Student: The target is beta-hydroxyacyl-ACP dehydratase from Planctomycetota.

Its sequence is: MGQPMKFDLIDHVIEQTDDRIIAVKTVTLAEEYLQDHFPTYPVLPGVLMIETLVQAARRLLTKATGNPRLVLGEVKALRYGQFVKPGEALRVEVAYLGVDADGHHRCKGIGHVIRAGEATRSETAAVTGRFTLRPVLAGPKRTSG

The starting minibinder is: MTLEEIAEDLLERAKKYWEESGDDELYDFAYDLKTMFKQFAEGNPKMEKEFAFWFKEFARFLAYLEEELAEERNQ

Backbone model:
Amino acid sequence: MGQPMKFDLIDHVIEQTDDRIIAVKTVTLAEEYLQDHFPTYPVLPGVLMIETLVQAARRLLTKATGNPRLVLGEVKALRYGQFVKPGEALRVEVAYLGVDADGHHRCKGIGHVIRAGEATRSETAAVTGRFTLRPVLAGPKRTSG
Amino acid sequence: MTLEEIAEDLLERAKKYWEESGDDELYDFAYDLKTMFKQFAEGNPKMEKEFAFWFKEFARFLAYLEEELAEERNQ
Repeated sequence: MGQPMKFDLIDHVIEQTDDRIIAVKTVTLAEEYLQDHFPTYPVLPGVLMIETLVQAARRLLTKATGNPRLVLGEVKALRYGQFVKPGEALRVEVAYLGVDADGHHRCKGIGHVIRAGEATRSETAAVTGRFTLRPVLAGPKRTSG
Repeated sequence: MTLEEIAEDLLERAKKYWEESGDDELYDFAYDLKTMFKQFAEGNPKMEKEFAFWFKEFARFLAYLEEELAEERNQ
């Protein structure tokens, strides 16, 4: 008998303003996707580093726009190159740059590794990118009883 | 199935799970994965291998949740 898996990657929010969010994803050996899928090389995959930026952006923009159904629209200038290992954290920062004429919300994201035993983040970004969030179908949620 | 077709299938399954359970977190994730694949990974063999792996793993988690939901509905 298992619990539903949560795909919310944000472990905590350090700071959030109207146009910026700083958040953290910690990486542990207890992470189900690491334990079950990467037993030899338990690192946070690049796909999940990108998704961490997107989920931080979604939290920021849900509050700023009032629309909880924002999805990834376009991805530009996306790069990553550092691994995040168990005992380390990915610290992401997303800036909201405004909405374009098509209603797409432009975001710029950067993530840095916080190494185990270090007080400061690494100097080299683990992930960077520009991307948009945009409305999707406002599908029904479960009606409240 | 191509990787694009797999991504679309997973999105459709996640949408059905949302409709049946009320939990939309998997739909958002599946949507993000498809978008990232289309705009970042498609045409890049190294990145396509990474996405193929994650499509498989996501499919496994989704199947587990679908089975759990079906058991709850039979009680």

Tutor: All the structures and binding effects here are predictions rather than measurements, so they may be mistaken.

Student: What does D32G/L33I do to the binder?

Tutor: It is predicted to bind far more weakly than the start, which remains our reference. In binder helix 2, D32 forms a salt bridge with target R58 and a hydrogen bond to the backbone of target L72, while L33 only grazes target V47. The variant cannot be placed reliably on the target. Losing those polar links and putting flexible glycine in a helix are plausible causes, but the two mutations are not separated.

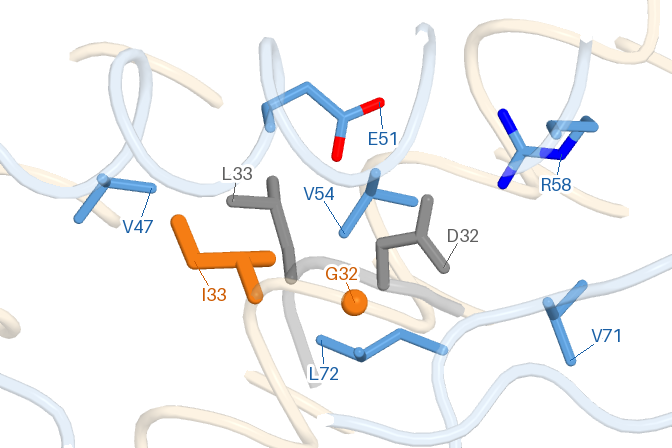
D32G/L33I is shown with old side chains in gray, new ones in orange, and target residues, including V47, R58 and L72, in blue. These views use one predicted model apiece and draw its polar contacts as dashes; the text counts only contacts that most of the models share.

Student: How does Q39T compare?

Tutor: It scores level with the reference and is not kept. Q39, in helix 2, hydrogen-bonds to the target backbone at G73 and V75. The shorter threonine gives up those bonds but rests against target E74 and V75, and binder M36 gains contact with target E51 and L72, which may compensate.

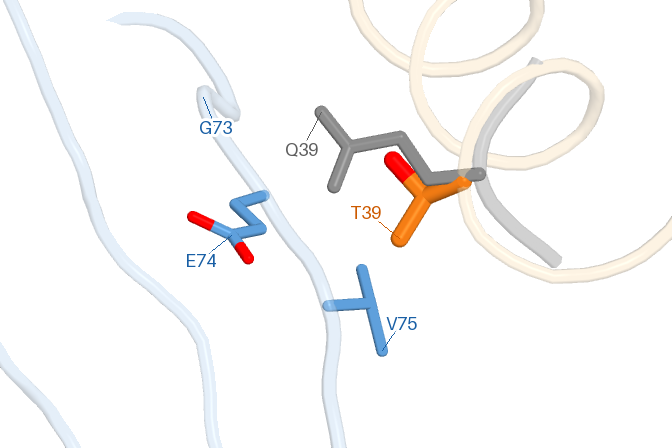
Q39T is shown with target G73, E74 and V75.

Student: What about D32R?

Tutor: The modelled interaction gets much weaker, and no trustworthy bound arrangement emerges. Aspartate sits near the like charge of target E51, so arginine might look attractive, but it would replace the salt bridge to target R58 with repulsion. Both variants lacking D32 fare badly, suggesting that its links to R58 and the L72 backbone outweigh that awkward neighbour.

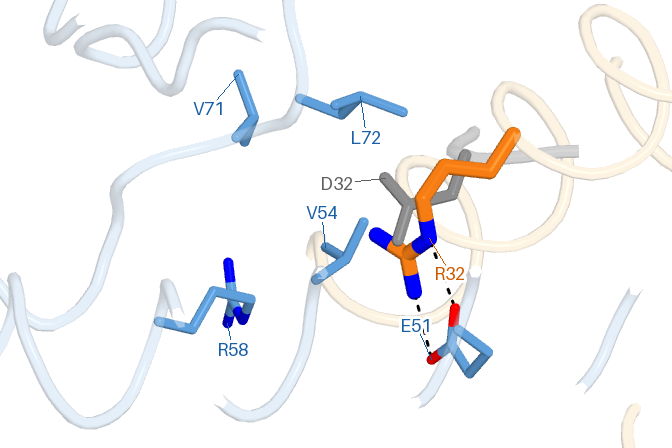
D32R appears with target E51, R58 and L72.

Student: And R60M?

Tutor: It is predicted to be harmless, with no gain to carry forward. R60 in helix 3 only brushes target H37, whereas methionine lies against target F38. That pairing of nonpolar side chains is reasonable, but apparently adds little.

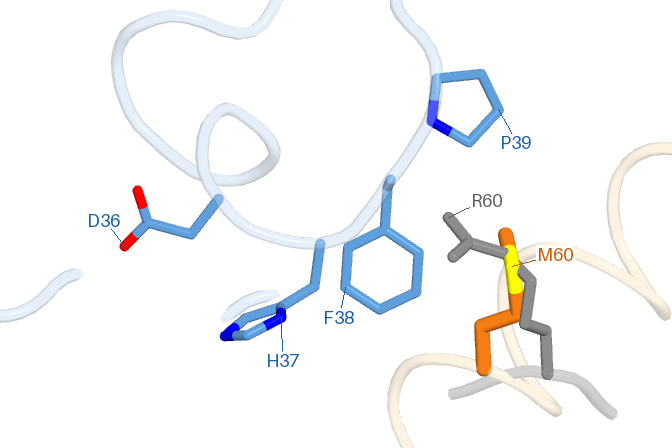
R60M is drawn with target D36, H37, F38 and P39.

Student: What happens with S21F?

Tutor: Expected affinity stays about the same. S21 in helix 1 has marginal contact with target R142, and phenylalanine finds no lasting partner. A large hydrophobic ring generally needs a surface to cover before it can contribute.

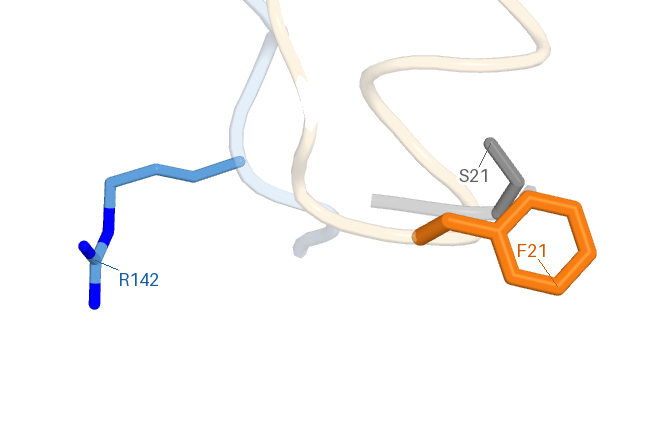
S21F is shown with target R142.

Student: How does M36W/Q39Y fare?

Tutor: This pair in helix 2 is expected to reduce affinity. M36 touches target I50, and tryptophan extends that to V54, L72, V75 and L78. However, tyrosine lacks the backbone hydrogen bonds of Q39, and binder E50 no longer rests against target V47. Since Q39T loses the same bonds harmlessly, crowding by the larger rings is a possible explanation, though neither mutation can be blamed alone.

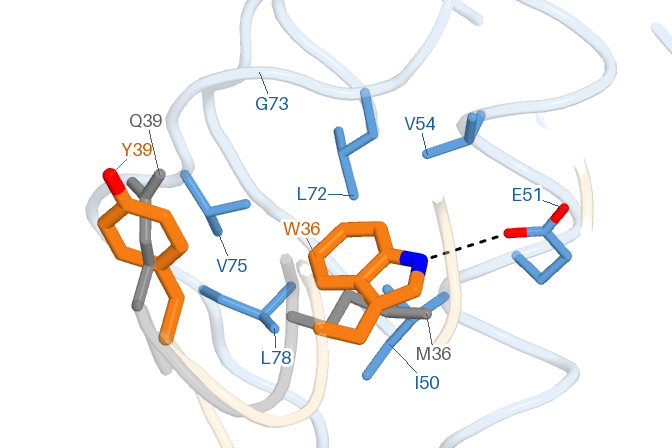
M36W/Q39Y appears with target I50, V54, L72, V75 and L78.

Student: What is the effect of W18I?

Tutor: The variant is predicted to bind about as tightly as the reference. W18 in helix 1 lies against G139 and P140 in a target loop, and isoleucine keeps no regular contact. That loop contact seems dispensable.

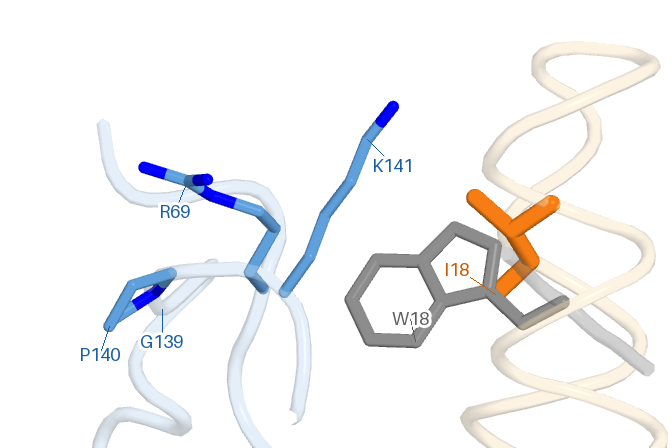
W18I is drawn with target R69, G139 and P140.

Student: And F53S?

Tutor: The modelled interaction is essentially unchanged, so the start is still the reference. F53 in helix 3 covers target H37 and F38, which the small serine does not reach. As with R60M, this patch appears to matter little.

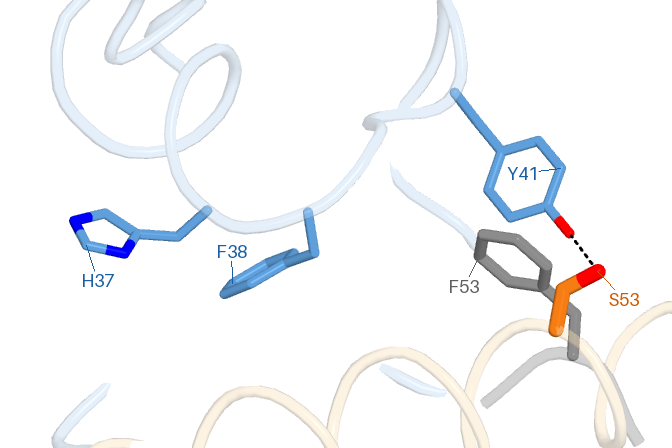
F53S is shown with target H37, F38 and Y41.

Student: What does D28L do?

Tutor: It is predicted to bind far more tightly and becomes the reference. D28 in helix 2 makes a salt bridge with target R69, whereas leucine nestles against both R58 and R69. Arginine has a hydrocarbon stretch beneath its charged tip, and leucine may cover this without the cost of stripping water from a carboxylate. Leucine also favors helices more than aspartate does. The gain comes despite losses elsewhere, including the hydrogen bond from binder E50 to target G46.

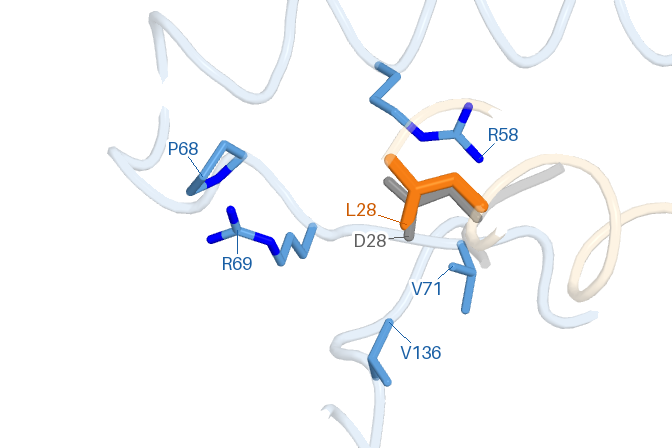
D28L appears with target R58, P68, R69 and V71.

Student: With L28 in place, what about E68R?

Tutor: It scores alongside the new reference and is left behind. Neither side chain at this helix 3 position engages the target consistently, which probably explains why reversing the charge matters so little. The contacts of binder Q39 shift toward target V75 without evident consequence.

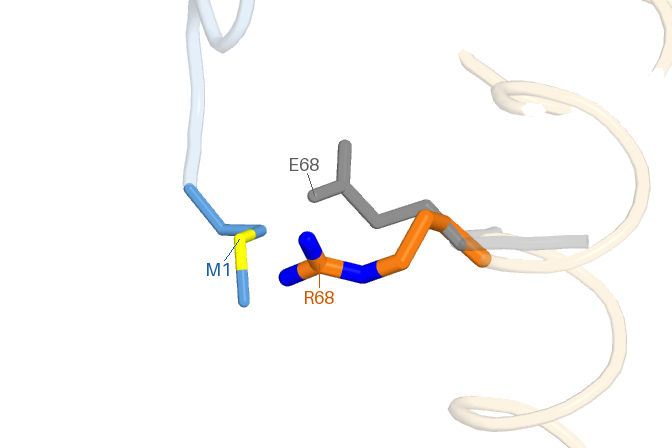
E68R is shown with target M1, with the old binder overlaid on the new pose.

Student: How does F61S turn out?

Tutor: It is expected to enhance affinity, and it joins D28L in the reference. F61 in helix 3 leans on target F7 and L34. Serine still touches F7, adds P4 and hydrogen-bonds to the backbone of M5. Binder W54 also reaches target M5, and binder R60 forms a salt bridge with target E32. A small polar residue may let this target loop settle closer.

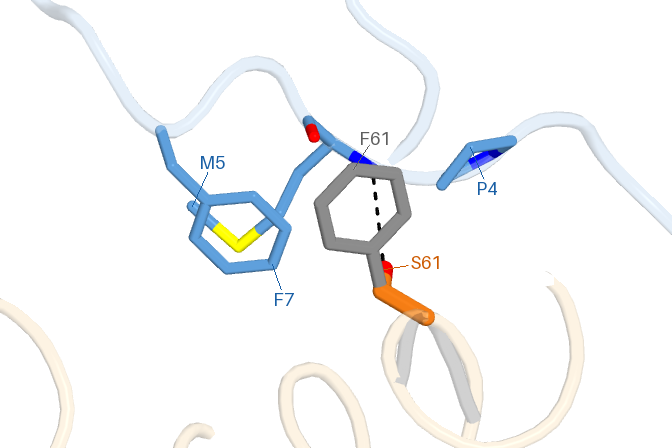
F61S is shown with target P4, M5 and F7, with the old binder superimposed on the new pose.

Student: What about K15Y?

Tutor: Predicted binding hardly moves, so lysine stays. In helix 1, K15 skims target P140, and tyrosine makes fuller contact. Aromatic rings often pair well with proline, but this loop again seems to offer little.

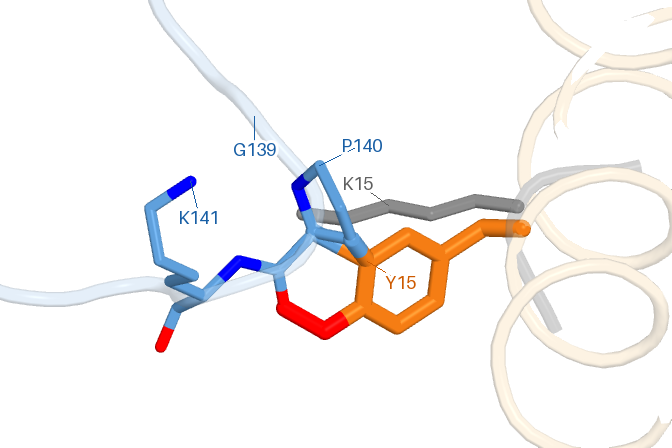
K15Y is drawn with target G139, P140 and K141.

Student: And E12R/L33V?

Tutor: The pair is predicted to be harmless but is not adopted. Position 12 in helix 1 has no persistent target partner with either charge, and valine in helix 2 grazes target V47 just as leucine does. Binder F29 and M36 pick up contacts, to no clear benefit.

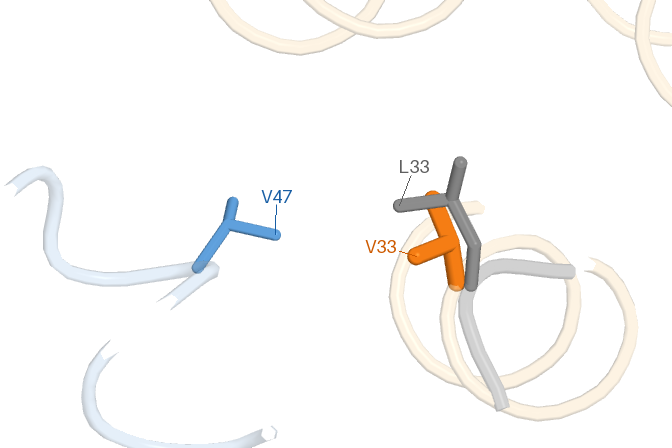
L33V appears with target V47.

Student: What comes of L26R/L28M?

Tutor: Together these helix 2 mutations are predicted to be harmful. L26 sits against target F7, whereas arginine scarcely reaches M5 and F7, and binder S61 loses touch with target P4. Methionine at 28 preserves the contacts with target R58 and R69 and adds V71. Placing a charge beside the nonpolar F7 may be the problem, but a cost from methionine cannot be excluded.

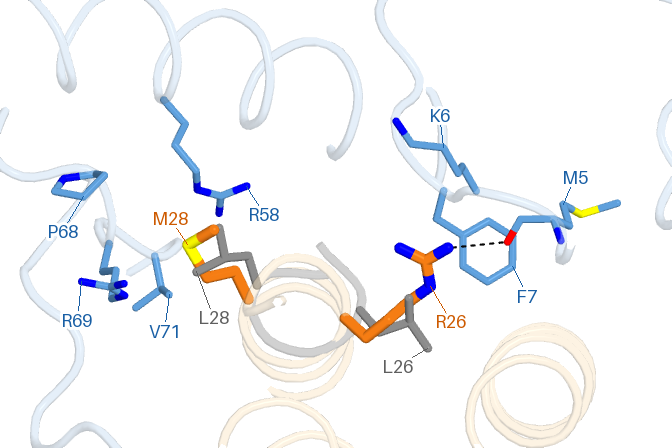
L26R/L28M is shown with target M5, F7, R58, R69 and V71.

Student: How does W18Y compare?

Tutor: It scores about even with the reference, which keeps tryptophan. W18 now lies against target R69, and tyrosine holds that contact while adding a hydrogen bond to it. Meanwhile, binder Y31 loses its hydrogen bond to target R134, so the changes may cancel or both be minor.

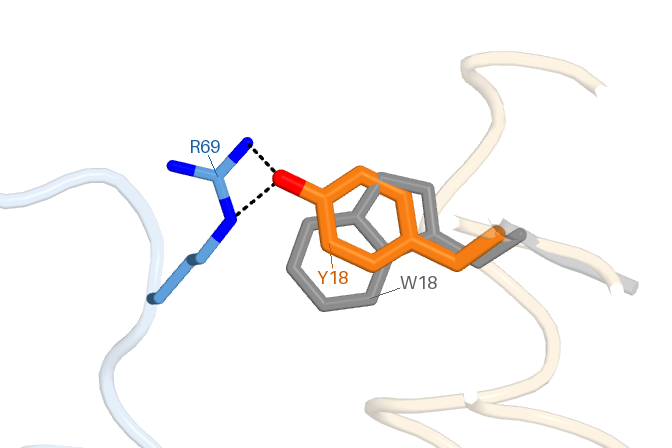
W18Y is drawn with target R69.

Student: What happens with E8Q/F40M?

Tutor: Affinity is expected to stay much the same, and neither mutation is retained. Position 8 in helix 1 remains uninvolved with the target. F40 in helix 2 meets the hydrophobic target residues I50, V75 and L78, while methionine meets only I50. Binder Y31 and R60 also lose polar links. The contacts do not explain why these losses are tolerated.

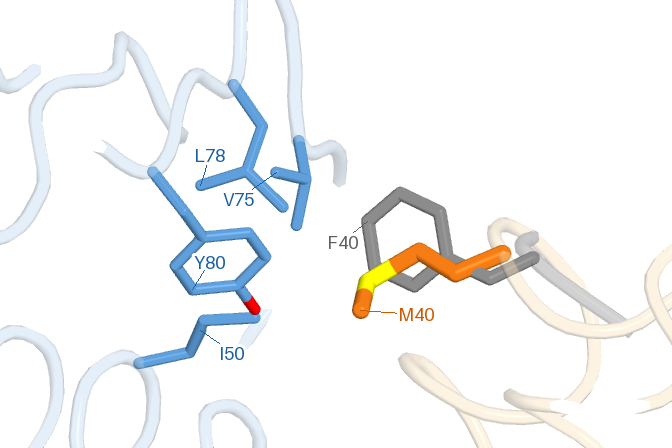
F40M appears with target I50, V75, L78 and Y80.

Student: And L26P/W54I?

Tutor: The modelled interaction gets stronger, and this variant becomes the reference. Proline keeps leucine's contact with target F7 and sits near the beginning of helix 2, where its rigid ring is more easily accommodated than mid-helix. In helix 3, isoleucine retains tryptophan's contacts with target V47 and L48 but gives up M5, Y33 and P45. Binder F29 gains target L9, and binder M36 gains target E51 and L72, yet those gains also accompany the neutral E12R/L33V. A better fit of the helices is conceivable, but neither mutation can be credited alone.

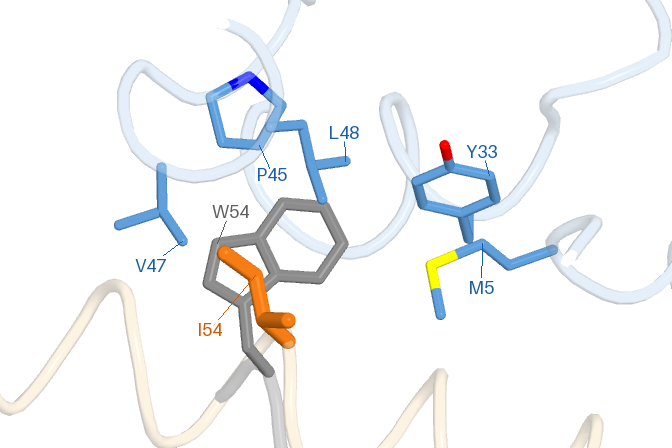
W54I is shown with target M5, Y33, P45, V47 and L48.

Student: What does E19Y/E25K do?

Tutor: It is predicted to bind about as tightly as the reference and is not kept. Lysine at 25 in helix 2 removes a like-charge pairing with target D8 and touches it, though without a salt bridge. Tyrosine in helix 1 loses the contact of E19 with target P140, and binder Y31 loses its hydrogen bond to target R134. Any relief of repulsion may be small or offset.

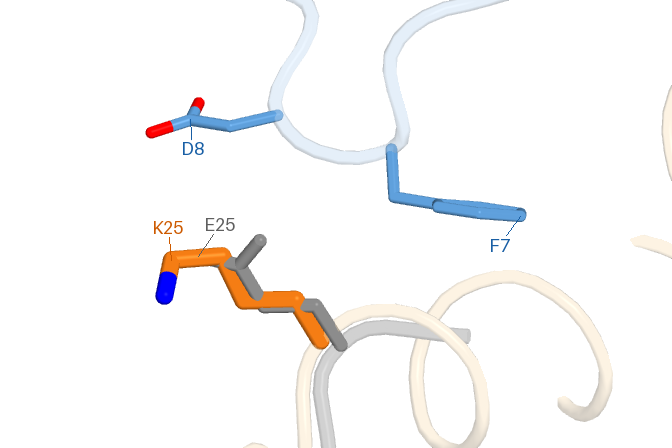
E25K is drawn with target F7 and D8.

Student: Which design ranks best overall?

Tutor: The one carrying L26P/D28L/W54I/F61S. It is predicted to bind far more tightly than the start, and its interface is modelled with confidence.

Its sequence is: MTLEEIAEDLLERAKKYWEESGDDEPYLFAYDLKTMFKQFAEGNPKMEKEFAFIFKEFARSLAYLEEELAEERNQ

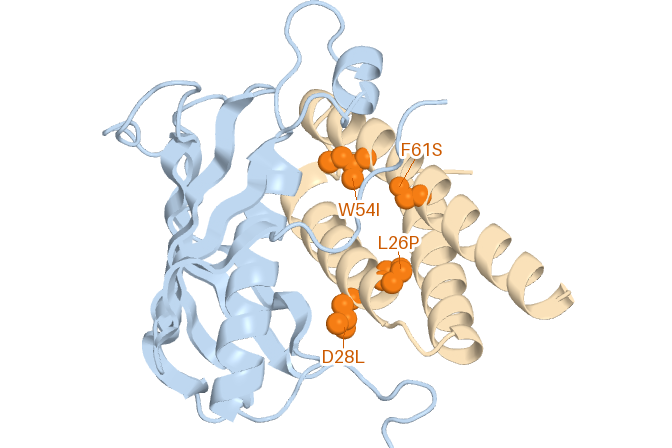
The whole final complex shows the target in pale blue and the binder in pale orange, with side chains that differ from the start as orange spheres.

Student: What does this target want from a binder?

Tutor: The predictions favor an interface carried by binder helices 2 and 3. The clearest preference is for aspartate at 32, linking target R58 and the L72 backbone. Nearby, they favor nonpolar leucine at 28 against target R58 and R69, even over a salt bridge. At 61, small polar serine, able to bond to the target's M5 backbone, is preferred to phenylalanine. Proline at 26 and the compact hydrophobic isoleucine at 54 are favored as a pair.

Around these, binder F29, M36, F51 and F58 cover a largely nonpolar target surface that includes F7, V47, L48 and I50, although none is mutated alone. Changes in helix 1, or at binder positions 53, 60 and 68, make little predicted difference. The predictions argue against arginine at 32 and against the combinations D32G/L33I, M36W/Q39Y and L26R/L28M. They favor preserving the polar anchor and fitting modestly sized side chains around it over adding bulk simply to touch more of the target.